Side-chain changes in a minibinder against a Streptomyces secreted protein

The target was a secreted protein from Streptomyces.

Target sequence: MNRLRRTMTAALALAAVLAATGAEQGGCAPATDDKGRVTGDRGSACLFVPHIPFVEAGRLTGRVDQTCYEAVLESTVTVTLEKKTPGGWQEVAREQYAKAPALRVTKSRTVTTACVPGAYRTRYYATVQALKEPDGMADKGGAFTGPQVIGKEQCP

Starting minibinder sequence: QKMSEEELKAKAKEFMEKAKKAKSSEEIKKLARDALLEINPNFDPEEVDLLSEGIEKEVGKDLKKAEDLAYKSFRVANDQND

Predicted structure:
Amino acid sequence: MNRLRRTMTAALALAAVLAATGAEQGGCAPATDDKGRVTGDRGSACLFVPHIPFVEAGRLTGRVDQTCYEAVLESTVTVTLEKKTPGGWQEVAREQYAKAPALRVTKSRTVTTACVPGAYRTRYYATVQALKEPDGMADKGGAFTGPQVIGKEQCP
Amino acid sequence: QKMSEEELKAKAKEFMEKAKKAKSSEEIKKLARDALLEINPNFDPEEVDLLSEGIEKEVGKDLKKAEDLAYKSFRVANDQND
């Protein structure tokens, strides 16, 4: 998994377009890759690129970038920050975005919380209804990033 | 943001009344384009073309679904009017 993750992460910078199939909307598996996908193919209208957590303006931040290459009628994106605990991953912040982005315009969807040292990941879940499928099933899926350690020196 | 959900639904209904009287597919597309640009004068031209074409095709297939699609399309234009 680590070698595959590293390889896919490197290829993902360019192949992010290719890799985010709706099939792994189950990005629920703990060992899965932290990646979004670029789509314009049959499986999805939008590319989602999640970013590992970071500190911005003294706040712990999770971000996913959304770019849609087809006209979208409806879009809901939930972005969460999760903290690693002995019992697993615990949600510490959540934000929801319900408006479709403009065609080919990248929109950053963020969630912020108090900066507390720890290991964190960004998770997103999205539902997108494309124009091509006005009566059809909305595309659904999500993923999460690998863990990022936030040290005390990063929190003011 | 400019228009409420009720206003968007009313505008979709008004569009459908005009579309039923239209004499060509091109007239229906023009009506849809005009409505989208009235809601958002800065709406992306490619998105206007895609949505107006989708609406016109649905008018030719199913009038109830066409009204719903017009409403959702007008909401997209409204939501992006920032």
């Amino acid at each position: 998994m680590n070698r595959l993750r590293r390889t896919m992460t490197a290829a993902l910078a360019l192949a992010a377009v290719l890799a985010a199939t709706g099939a792994e909307q189950g990005g629920c598996a703990p060992a899965t890759d932290d990646k979004g996908r670029v789509t314009g193919d049959r499986g999805s209208a939008c590319l989602f690129v999640p970013h590992i957590p970071f500190v911005e303006a003294g706040r712990l931040t999770g971000r996913v970038d959304q770019t849609c290459y087809e006209a979208v009628l409806e879009s809901t994106v939930t972005v969460t920050l999760e903290k690693k605990t002995p019992g697993g991953w615990q949600e510490v912040a959540r934000e929801q975005y319900a408006k479709a982005p403009a065609l080919r315009v990248t929109k950053s969807r963020t969630v912020t919380t108090a900066c507390v040292p720890g290991a964190y990941r960004t998770r997103y879940y999205a539902t997108v209804q494309a124009l091509k499928e006005p009566d059809g099933m909305a595309d659904k899926g999500g993923a999460f990033t690998g863990p990022q350690v936030i040290g005390k020196e990063q929190c003011p | 943001q400019k228009m409420s959900e009720e206003e968007l639904k009313a505008k979709a209904k008004e569009f459908m009344e005009k579309a039923k009287k239209a004499k060509s597919s091109e007239e229906i597309k023009k009506l849809a384009r005009d409505a989208l640009l009235e809601i958002n004068p800065n709406f992306d031209p490619e998105e206007v073309d895609l949505l107006s074409e989708g609406i016109e095709k649905e008018v030719g297939k199913d009038l109830k679904k066409a009204e719903d699609l017009a409403y959702k399309s007008f909401r997209v234009a409204n939501d992006q009017n920032d």

All structures and all effects on binding described here came from computation rather than experiment.

The first design, L50V, had lower predicted affinity than the starting sequence, which remained the reference. In binder helix 3, L50 rested against target A71, and valine touched both A71 and target L131. The added contact did not explain the decline, although a shorter, β-branched side chain may have suited the helix less well.

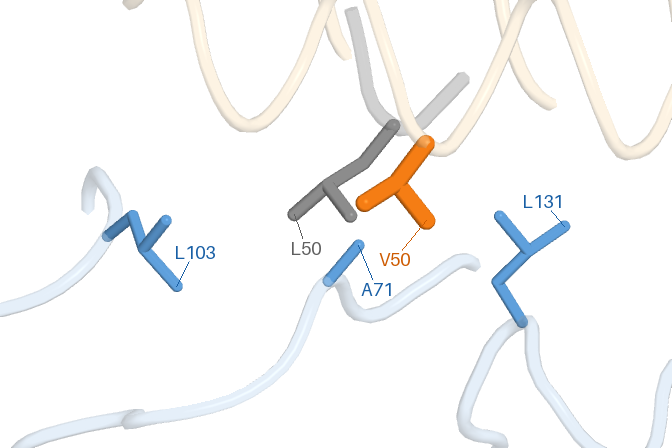
L50V near target A71, L103 and L131, with the old side chain in gray, the new one in orange and target residues in blue. In every panel, a dashed line is a polar contact in that particular model; the discussion ignores those that don't recur across predictions.

E58M, also in helix 3, left the score about level and was not kept. The glutamate had sat near the like charge of target D135, whereas methionine lay against target P134. Trading that repulsion for a nonpolar contact apparently brought little net benefit.

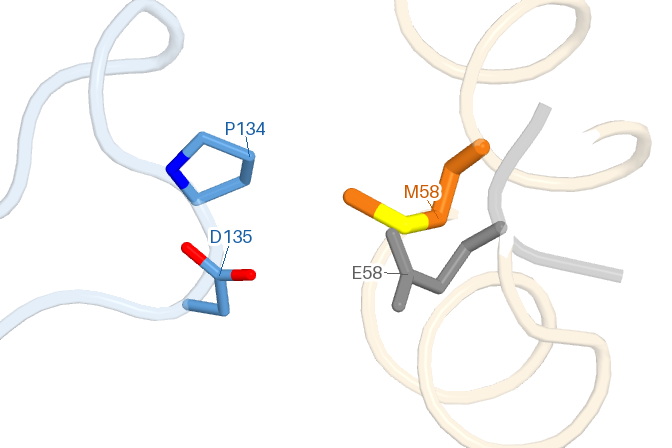
E58M with target P134 and D135.

K72R was strongly favored by the calculation and became the reference. In binder helix 4, lysine had formed a salt bridge with E74 on a target strand. Arginine preserved it, leaned against target L73 and donated a hydrogen bond to the backbone of target P134. Its longer reach and broad guanidinium group probably let it engage strand and loop together, outweighing a new approach of binder D68 to the similarly charged target D135.

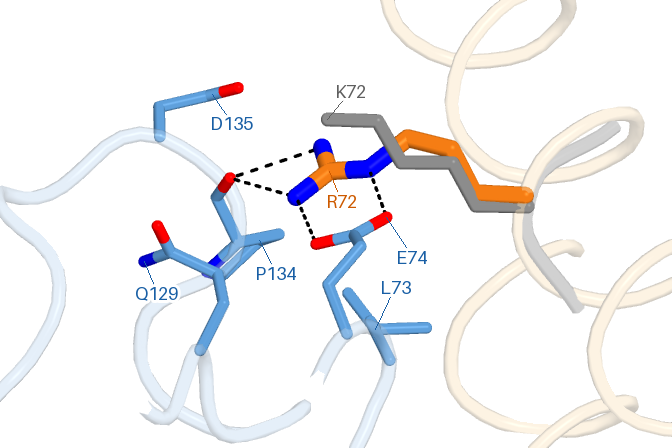
K72R with target L73, E74, Q129, P134 and D135.

R72G proved far inferior by the score, so arginine stayed. The binder could no longer be placed on the target with confidence. Glycine had no side chain to offer target L73, E74 or P134, and its flexibility may also have weakened helix 4.

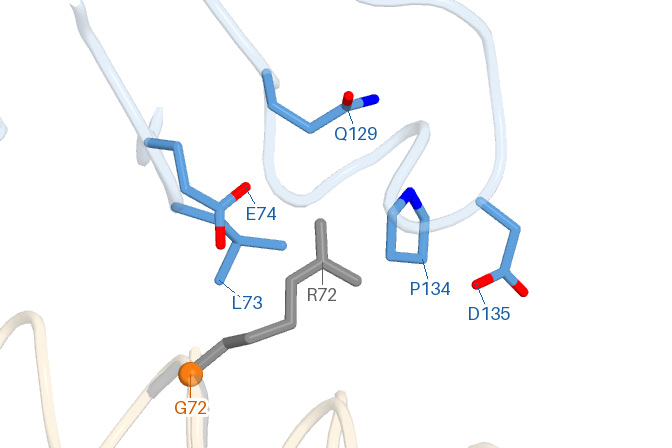
R72G laid onto the earlier design's pose, with target L73, E74, Q129, P134 and D135.

With V76D, predicted affinity was much lower, and the change was discarded. V76 in binder helix 4 had made a hydrophobic contact with target L73, but the aspartate design gave no reliable binding arrangement. A likely cause was the cost of stripping water from a carboxylate beside a leucine.

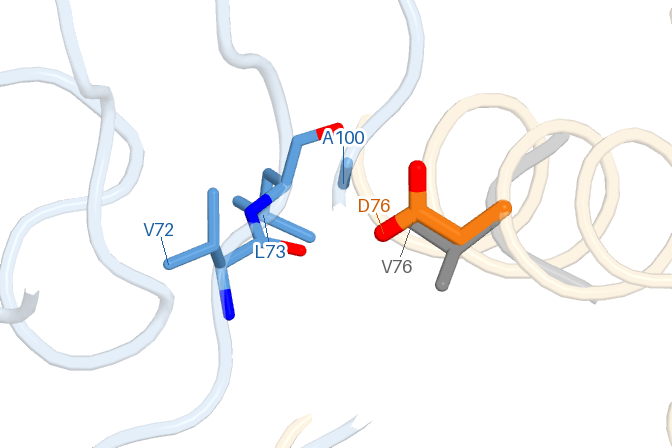
V76D superimposed on the earlier design's pose, with target V72, L73 and A100.

The calculation was essentially indifferent to L69I, and the reference stood. This helix 4 side chain shifted its contact from target L73 to target P134. Elsewhere, binder E47 stopped packing against target L103, while binder E58 no longer lay near the like charge of target D135. These gains and losses may have offset one another.

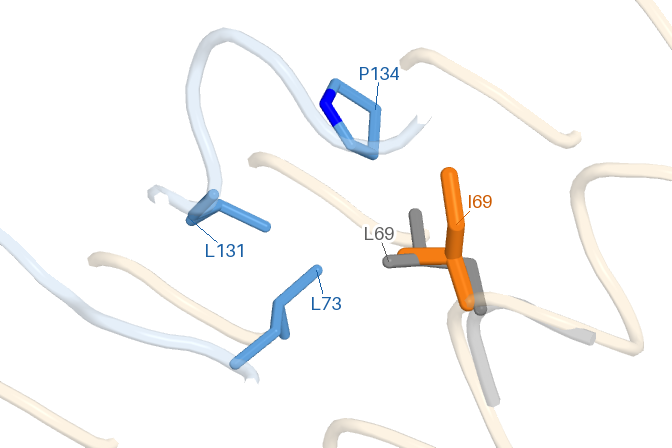
L69I with target L73, L131 and P134.

E58K was superior by the score and joined K72R in the reference. Reversing the charge turned the repulsion with target D135 into a salt bridge. Binder K65 gave up its own bridge to that aspartate, and binder D68 was no longer close to it. Since neutral methionine had made little difference at position 58, the gain seemed to depend on supplying a positive charge there.

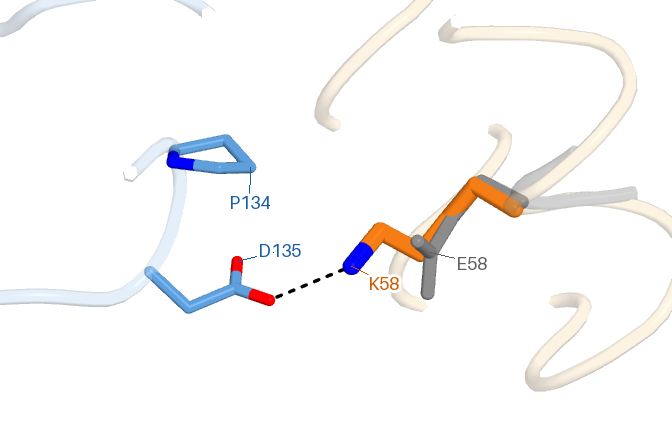
E58K with target P134 and D135.

L69Y was heavily disfavored by the calculation and was dropped. Tyrosine retained the leucine's contact with target L73 and also reached target P134, but binder K65 lost its packing against target D135. The large ring may have crowded a site that accommodated leucine or isoleucine.

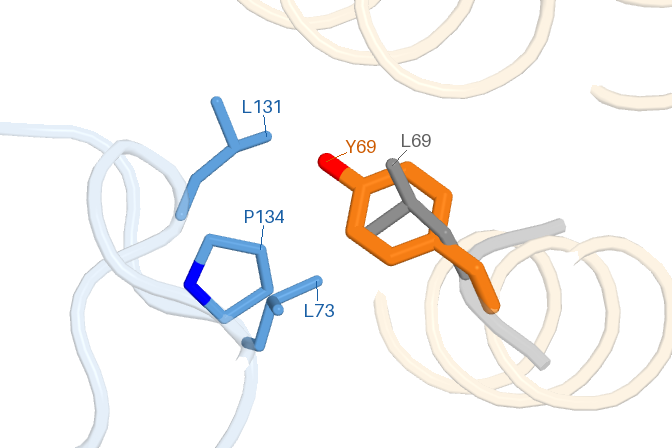
L69Y with target L73, L131 and P134.

At the same position, L69G gave much lower predicted affinity, and leucine was retained. Glycine made no lasting contact with target L73 or its neighbors, and binder R72 lost its hydrogen bond to the target P134 backbone, although binder L51 gained a contact with target A71. Taken together, the changes at position 69 suggested a need for a medium-sized aliphatic side chain.

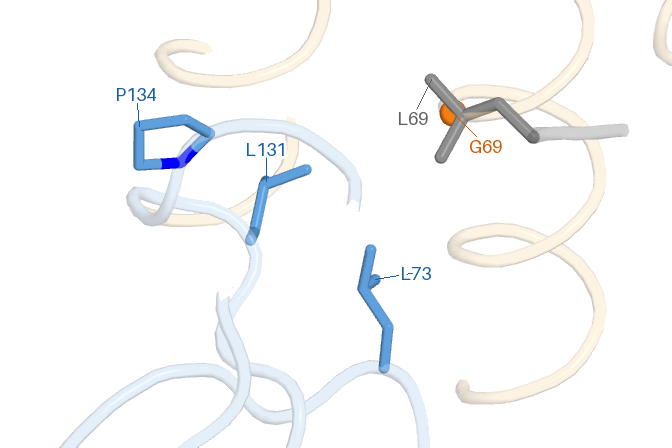
L69G with target L73, L131 and P134.

The S73P design was far inferior by the score and was set aside. Binder S73 had only grazed target L73, whereas proline packed against it and binder L69 ceased to do so. Binder K58 exchanged its salt bridge with target D135 for a hydrogen bond to the target L131 backbone. Binder R72 gained packing against target E74 and a bridge to D135, while binder K65 lost contact with that aspartate. Proline, lacking a backbone amide hydrogen, probably distorted helix 4 and unsettled the surrounding interface.

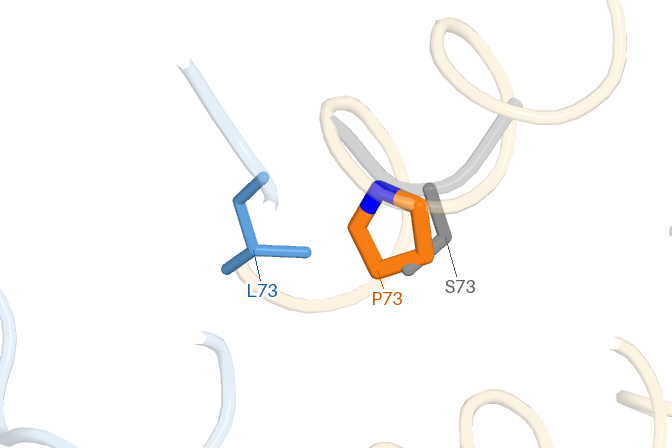
Binder S73P with target L73.

Predicted affinity was about unchanged by K2S, which was not adopted. K2, in a loop at the binder's amino terminus, had been near the positive charge of target K99. Serine made no persistent target contact, and binder D79 gained a hydrogen bond to the backbone of target A100. Neither difference appeared to count for much.

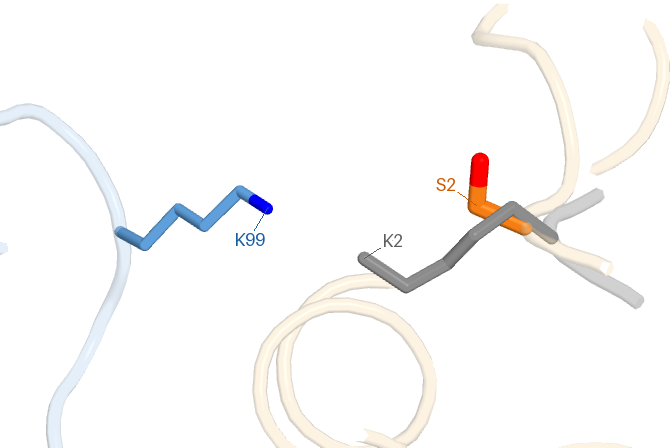
K2S with target K99.

Q80L gave higher predicted affinity and was carried into the reference. Near the end of binder helix 4, glutamine had touched target A102 and hydrogen-bonded to the backbone of target P101. Leucine kept only the A102 contact. Elsewhere, binder L50 settled against target A71 as it had at the start, and binder D68 again approached target D135. A nonpolar side chain may have suited this alanine- and proline-containing loop well enough to repay the lost hydrogen bond.

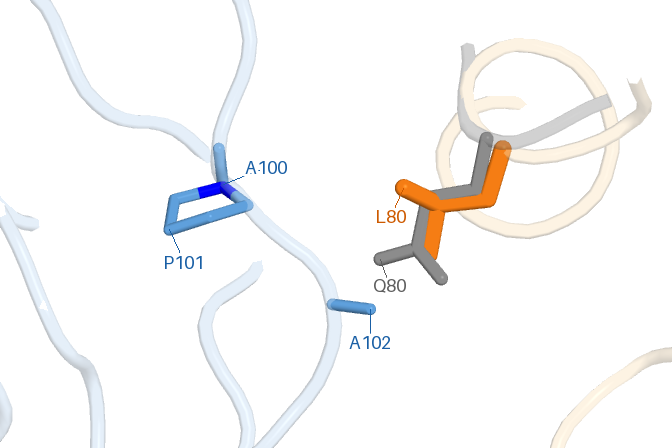
Q80L with target A100, P101 and A102.

The calculation strongly disfavored E47W, leaving the reference as it was. E47 in binder helix 3 had both packed against target L103 and hydrogen-bonded to its backbone. Tryptophan touched target A71, V72 and L103 but lacked that bond. Binder L50 also lost its contact with A71, and binder D68 drew away from target D135. The broader nonpolar surface seemed a poor exchange for a specific polar anchor.

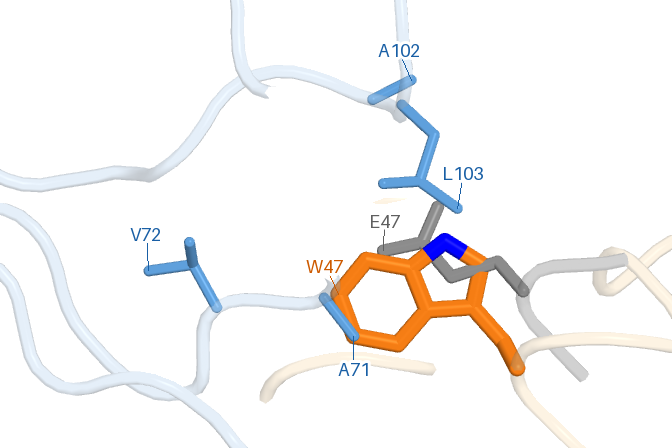
E47W with target A71, V72, A102 and L103.

For S73Y, predicted affinity was far lower, and serine was kept. The original side chain had only brushed target L73, and with tyrosine no dependable complex emerged. Alongside the proline result, this suggested that binder position 73 needed a residue both small and compatible with a helical backbone.

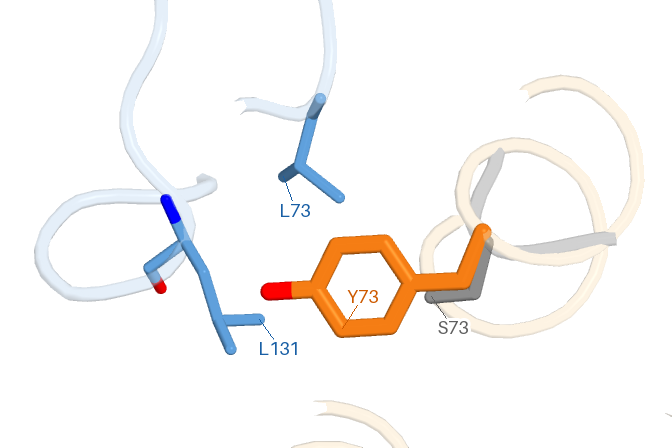
Binder S73Y overlaid on the earlier design's pose, with target L73 and L131.

L50F was inferior by a wide margin in the score and went no further. Leucine had lain against target A71, whereas the placement of the phenylalanine design was uncertain. Because the smaller valine had also lost ground, the site appeared to select for leucine's size and shape rather than hydrophobicity alone.

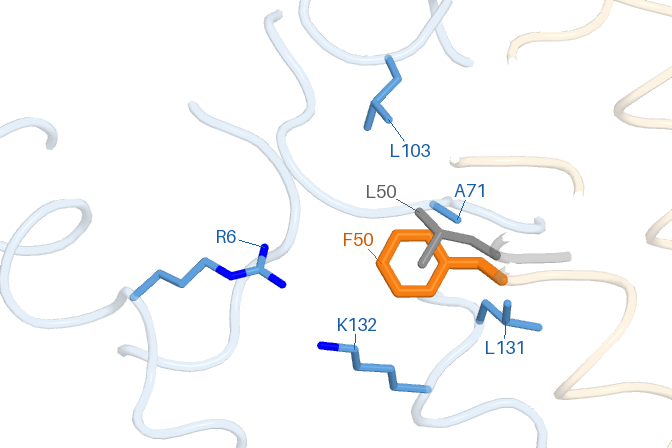
L50F with target R6, A71, L103, L131 and K132.

A19V was neither favored nor disfavored to any clear degree, and alanine remained. In binder helix 1, neither residue made sustained contact with the target, consistent with a position outside the interface.

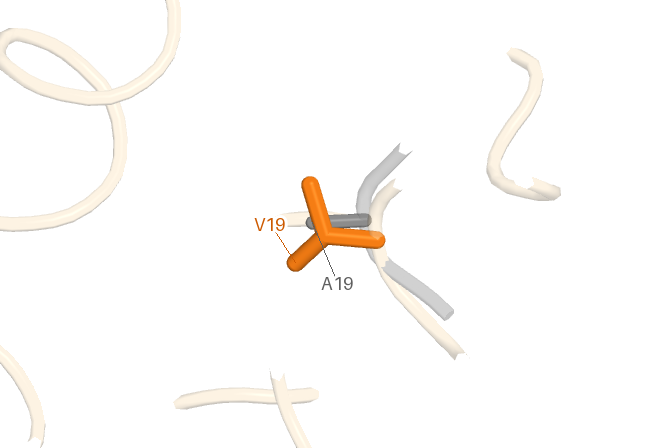
A19V, with no target residue close enough to be drawn.

D79E resulted in much lower predicted affinity and was rejected. Both aspartate and glutamate, in binder helix 4, lay against target K99, and binder D68 moved away from the like charge of target D135. These contacts did not account for so large a decline.

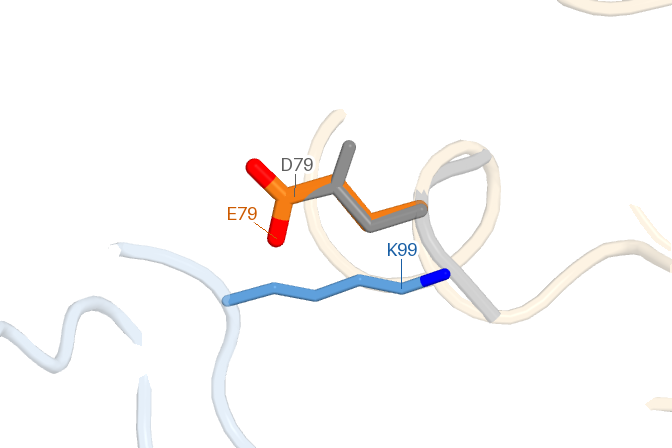
D79E with target K99.

The best design overall was E58K+K72R+Q80L. It was far superior to the starting minibinder by the score, and its interface was predicted with confidence.

Final sequence: QKMSEEELKAKAKEFMEKAKKAKSSEEIKKLARDALLEINPNFDPEEVDLLSEGIEKKVGKDLKKAEDLAYRSFRVANDLND

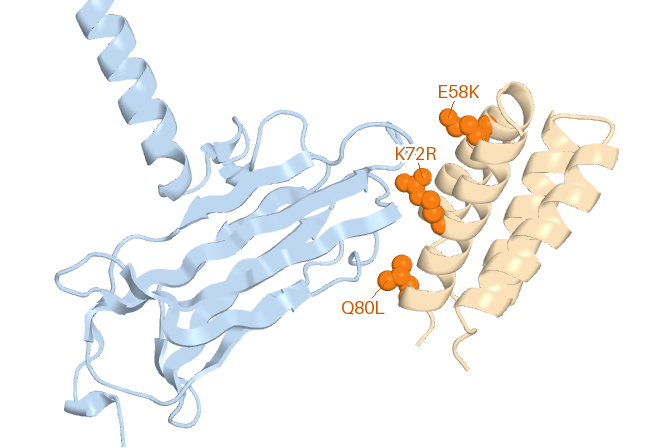
The whole final complex, with the target in pale blue, the binder in pale orange and the side chains changed by E58K+K72R+Q80L as orange spheres.

The predictions favored a binder that used helices 3 and 4 to combine closely fitted aliphatic packing with positive charges facing the target's acidic residues. Binder position 72 was best served by arginine, which reached target L73, E74 and the P134 backbone, and position 58 by lysine, which paired with target D135. The nonpolar contacts called for leucine at binder position 50 against target A71, leucine or isoleucine at 69, valine at 76 against target L73, and leucine at 80 against target A102. Binder E47, bonded to the target L103 backbone, and binder D79, beside target K99, were worth preserving. Binder E46, L51, K65 and R75 also contacted the target but were never varied.

The calculation disfavored aromatic replacements at binder positions 47, 50, 69 and 73, glycine at 69 or 72, proline at 73 and aspartate at 76. Even the conservative L50V and D79E lowered predicted affinity, and additional contacts alone were no guarantee of a better design.